Biochemist: Which surface of the target does this nanobody cover?

Structural biologist: The target is a DUF3168 domain-containing protein from Aurantimonadaceae, and the nanobody lies across a patch of helices and strands where nonpolar side chains mix with charged ones. The structures are generated by a model, and every effect on binding is computed from them rather than measured.

Biochemist: Here is the target: MIVTEIEARLVERCHARFAIIGDAIGLAAVRDRPKASPAAYVVPIREVSGDNSRMTGVQQRTEIDVGVVIIVDNLSDALGAAAGQDLEVLKTAVRAALIGWQPASADDVITHVSGELTNAKGGTVWWEEQFAAAYYQEDS

And here is the starting nanobody: QLQLVESGGGLVQAGGSMRLSCAASGSISNMVMGWHRQAPGKQRELVAAIYGDRTYYDDSVKGRFTISRDNTKNTVYLQMNSLKVEDTAVYYCARIYFSAGEDDYWGQGTQVTVSS

Numbering runs sequentially along each chain, without an antibody scheme. Every substitution is in the binder, and each mutant is compared with the working design, the best so far. What does Y51V do in CDR2?

Structural biologist: Predicted affinity decreases sharply. The tyrosine lies against target M1, V3, A24, I25 and P44, a largely nonpolar cluster. Valine is probably too short to span it, but the model cannot place this mutant reliably, so its contacts are unknown. Y51 stays.

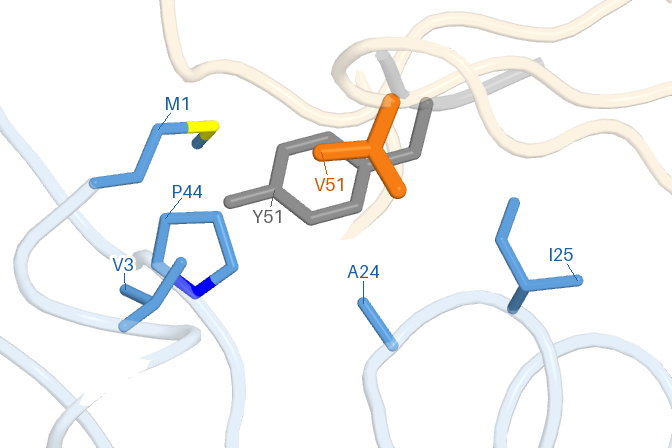
Y51V with target M1, V3, A24, I25 and P44, showing the old side chain in gray, the new one in orange and the target's residues in blue. Throughout, dashed lines are the polar contacts of just the one model drawn; the text goes by what most predictions agree on, which may be fewer bonds.

Biochemist: What about N30F in CDR1?

Structural biologist: It comes out ahead in the prediction. Asparagine touches only target E47, to which it hydrogen-bonds. Phenylalanine gives up that bond but rests against target V3, P44, R46, E47 and I64. Burying this broader surface probably outweighs the lost polar contact. N30F joins the working design.

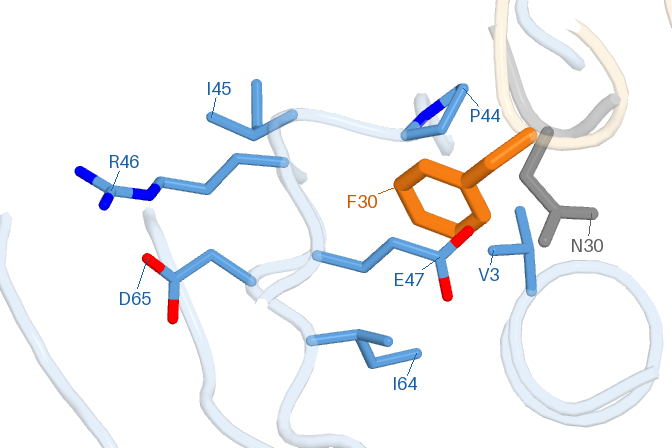
N30F with target V3, P44, R46, E47 and I64.

Biochemist: And F30V, at the same position?

Structural biologist: That mutant is less likely to bind, by the model. Of the ring's partners, valine retains only target E47. Being hydrophobic seems insufficient here without the reach to meet target V3, P44 and I64, so F30 remains.

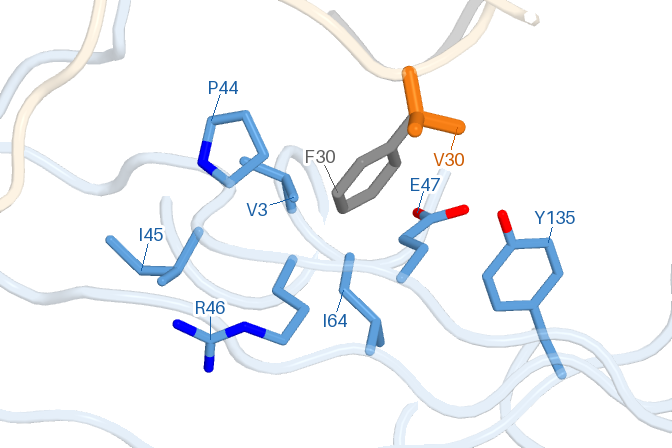
F30V with target V3, P44, R46, E47 and I64.

Biochemist: How does Y56F fare in CDR2?

Structural biologist: Predicted affinity is about the same. Either ring sits against target A29, suggesting that the hydroxyl contributes little. A tie leaves the working design as it is, so Y56 stays.

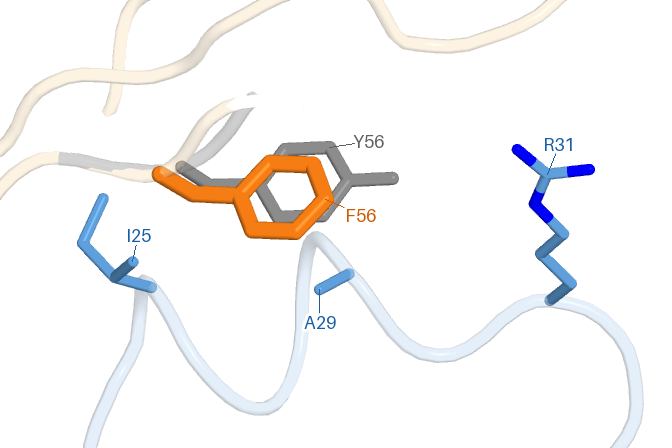
Y56F with target I25, A29 and R31.

Biochemist: What happens with S99K in CDR3?

Structural biologist: It comes out level in the prediction. Both side chains touch target I45, but lysine loses serine's hydrogen bond to target Q130 and brings a positive charge near target R46. Meanwhile, binder I96 gains contact with target A28, which may offset those costs. S99 is retained.

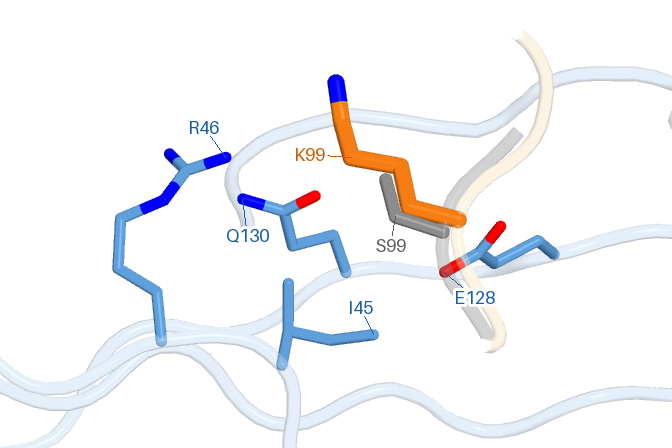
S99K with target I45, R46, E128 and Q130.

Biochemist: And R95G, at the start of CDR3?

Structural biologist: Predicted affinity decreases. Arginine hydrogen-bonds to the backbone of target I45, whereas glycine makes no lasting contact. Other contacts shift too: binder F30 loses target V3, binder V32 trades target P44 for A24, and binder Y56 picks up target I25. The cost could come from the missing bond or from a looser loop disturbing its neighbours. R95 stays.

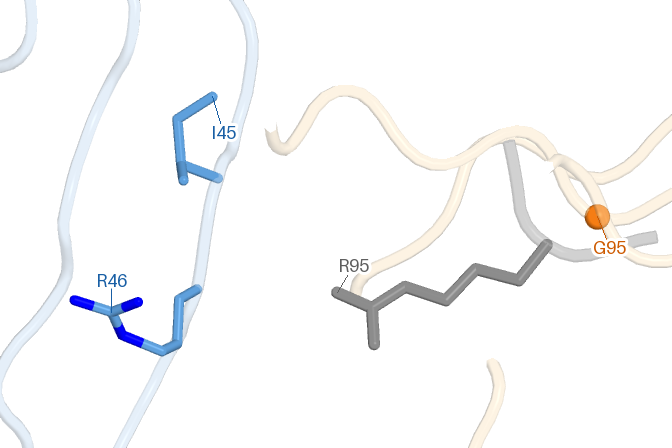
R95G with target I45 and R46.

Biochemist: What does R95K do there?

Structural biologist: By the model, it is about as likely to bind as the working design. Lysine also loses the bond to target I45 and has no persistent target contact, so that bond alone hardly explains the glycine result. A long, positively charged side chain may instead help support the surrounding loops. The substitution is not carried forward.

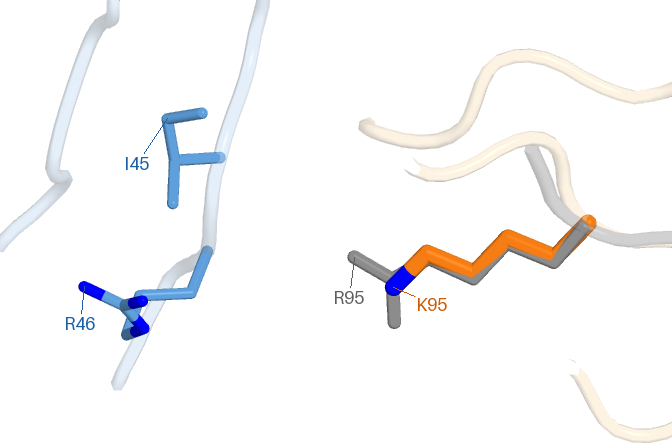
R95K with target I45 and R46.

Biochemist: How about the same exchange in CDR2, R54K?

Structural biologist: Predicted affinity holds steady. In the working design, arginine forms salt bridges with target E7 and D23 and lies against D23. Lysine preserves all of that and also touches target I25. Either positive group appears to suit these carboxylates, and R54 remains.

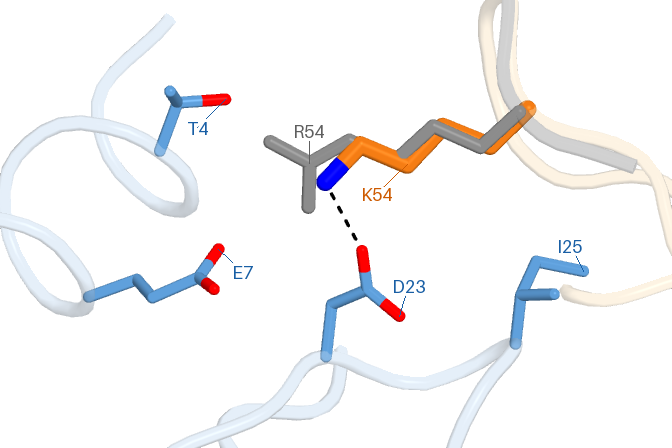
R54K with target T4, E7, D23 and I25.

Biochemist: What is the result for Y56R?

Structural biologist: It comes out behind in the prediction. Arginine still touches target A29 and adds I25, but binder F30 loses target V3. Since tyrosine and phenylalanine fare alike here, this nonpolar spot probably prefers an uncharged ring to a flexible, charged chain. The working design keeps Y56.

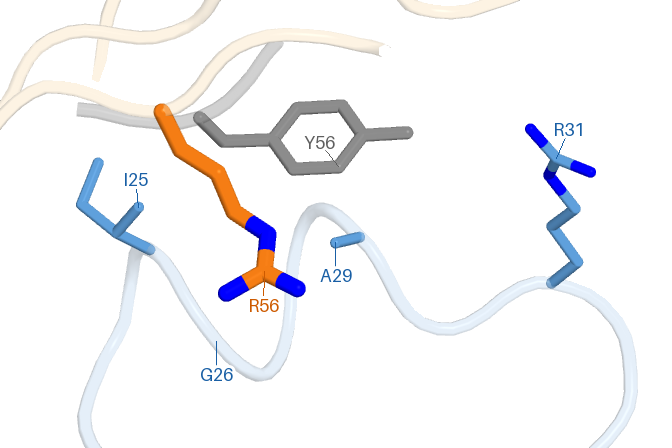
Y56R with target I25, G26, A29 and R31.

Biochemist: And G101R in CDR3?

Structural biologist: There is little change in predicted affinity. Glycine has no stable contact, while arginine hydrogen-bonds to target S114 and lies against E116, forming a salt bridge with it. Binder E102 also gains a salt bridge to target R46, binder S99 a hydrogen bond to target E128, and binder Y56 a contact with target I25. These additions don't explain a tie, though exposed polar pairs often barely repay the cost of shedding water. G101 stays.

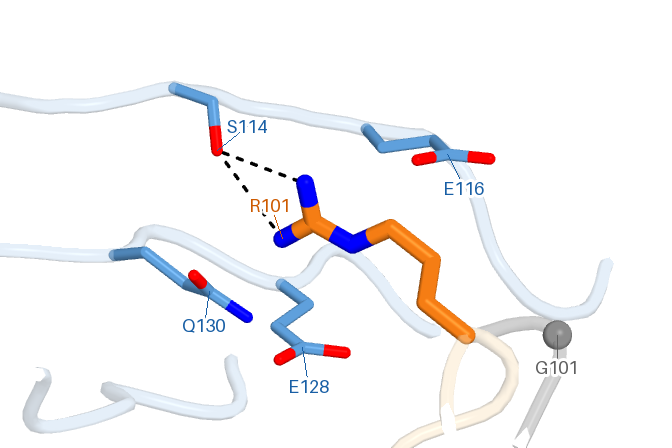
G101R with target S114, E116, E128 and Q130.

Biochemist: What about I96L in the same loop?

Structural biologist: The prediction puts it on a par with the working design. Both isomers only graze target A28, so their different branching probably matters little to the interface. I96 is kept.

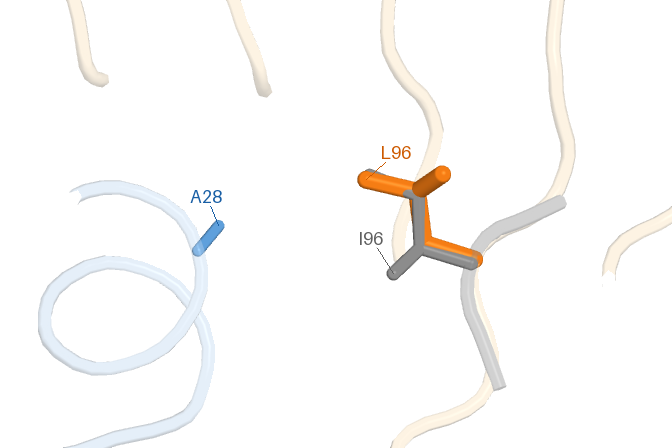
I96L with target A28.

Biochemist: Back in CDR2, how does Y51L fare?

Structural biologist: The model makes it less likely to bind. Leucine holds on to target I25 and P44 but loses M1, V3 and A24. Binder R54 also loses its salt bridge to target E7 and its packing against D23. Together with the valine result, this suggests that the large ring both covers the patch and helps position its neighbour. Y51 remains.

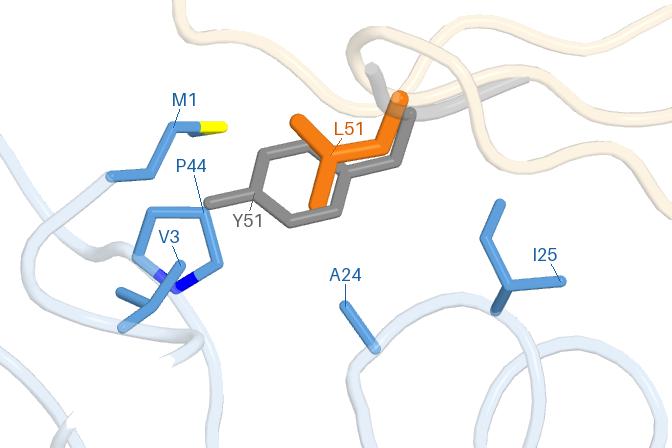
Y51L with target M1, V3, A24, I25 and P44.

Biochemist: What does R54F do?

Structural biologist: It falls far behind in the prediction. The salt bridges to target E7 and D23 disappear, and the ring merely brushes target I25. Binder S99 gains a hydrogen bond to target E128, apparently too little to compensate. Because lysine is tolerated, positive charge is probably what matters here. R54 stays.

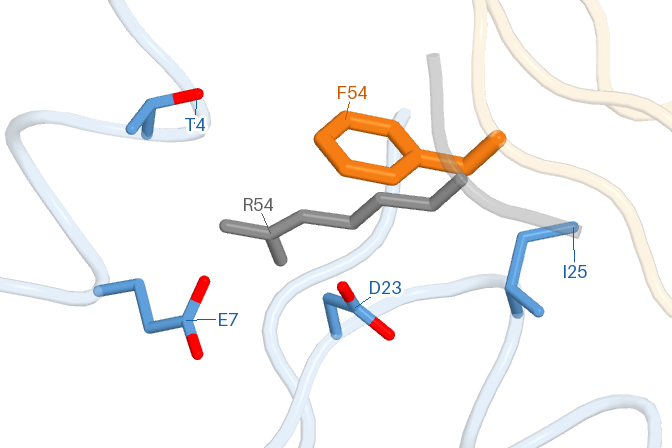
R54F with target T4, E7, D23 and I25.

Biochemist: And M31Y in CDR1?

Structural biologist: Predicted affinity increases. Methionine has no consistent target contact, whereas tyrosine lies against target R46 and hydrogen-bonds to the backbone of E47. Elsewhere, binder V32 gains target A24 and binder Y56 gains target I25, while binder Y51 loses target V3 and binder R95 loses its bond to target I45. The likely benefit is that an idle position now offers the strand both a flat ring and a hydrogen bond. M31Y joins N30F in the working design.

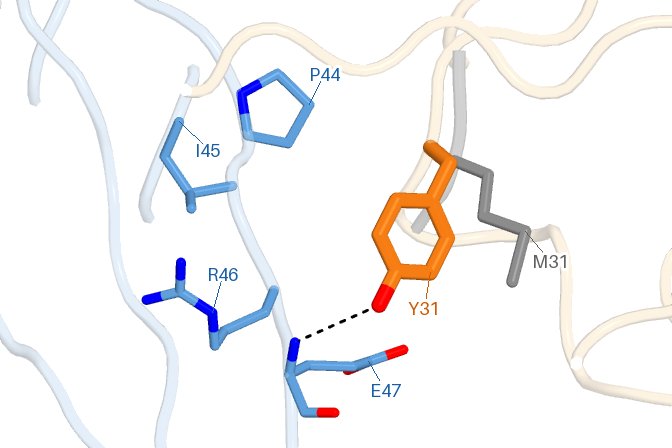
M31Y with target P44, I45, R46 and E47.

Biochemist: What happens with A100F in CDR3?

Structural biologist: It is neither more nor less likely to bind, by the model. Both residues touch target T118 and hydrogen-bond through their backbone to target E128, which needs no particular side chain. The ring finds no new partner, and binder V32 loses target A24. A100 is retained.

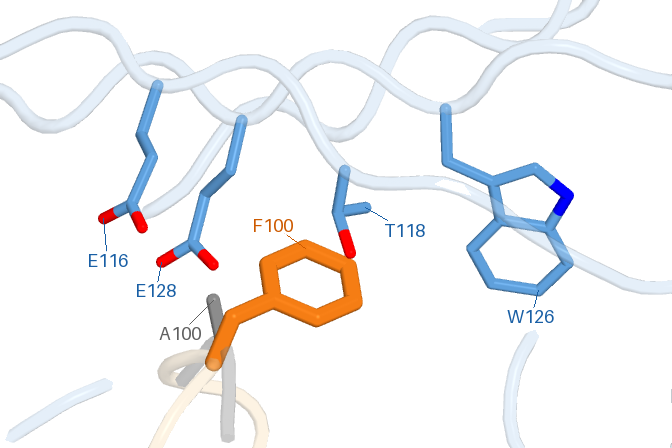
A100F with target E116, T118, W126 and E128.

Biochemist: How about Y97G, also in CDR3?

Structural biologist: This mutant comes out ahead in the prediction. Tyrosine hydrogen-bonds to target R46 in the working design, and glycine has no lasting contact, but the neighbouring binder F98 now reaches target P44. Less bulk or a freer backbone may let that ring settle better, though the contacts alone don't establish this. Y97G is carried forward.

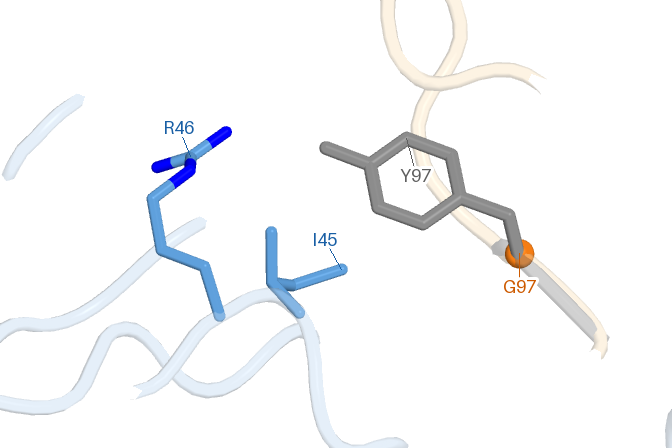
Y97G with target I45 and R46.

Biochemist: Which design ranks highest overall?

Structural biologist: The one combining N30F, M31Y and Y97G. It comes out far ahead of the starting nanobody in the prediction, and its interface is modelled with confidence.

Its sequence is: QLQLVESGGGLVQAGGSMRLSCAASGSISFYVMGWHRQAPGKQRELVAAIYGDRTYYDDSVKGRFTISRDNTKNTVYLQMNSLKVEDTAVYYCARIGFSAGEDDYWGQGTQVTVSS

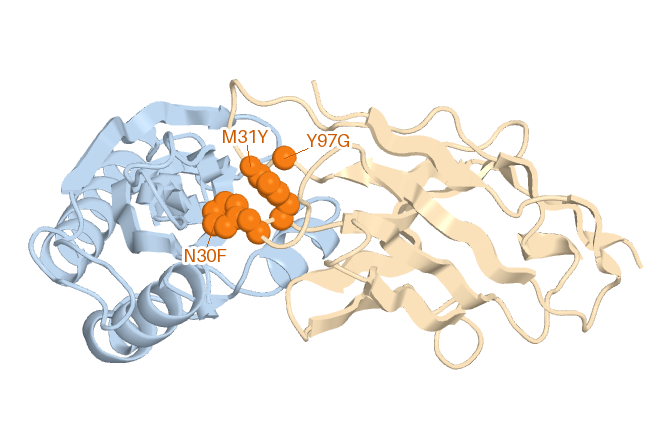
The whole final complex, with the target in pale blue, the binder in pale orange and the side chains that differ from the start as orange spheres.

Biochemist: So what does this target want from a binder?

Structural biologist: The predictions favor aromatic rings around target P44. Binder F30 covers the side toward target V3 and I64, and binder Y51 the side toward target A24 and I25. Binder F98 lies on target A24, L27, A28, V43 and P44, although no substitution tests it directly. They also favor tyrosine at binder position 31, against target R46 and the E47 backbone, and arginine or lysine at position 54, facing target E7 and D23.

Elsewhere in the binder, they favor an uncharged ring at 56, a long basic side chain at 95, and glycine over tyrosine at 97. Extra charge at 99 or 101 and extra bulk at 100 bring no predicted gain. The choices to avoid, by the model, are smaller aliphatic side chains at 30 or 51, arginine at 56, glycine at 95, and a nonpolar ring in place of the positive charge at 54.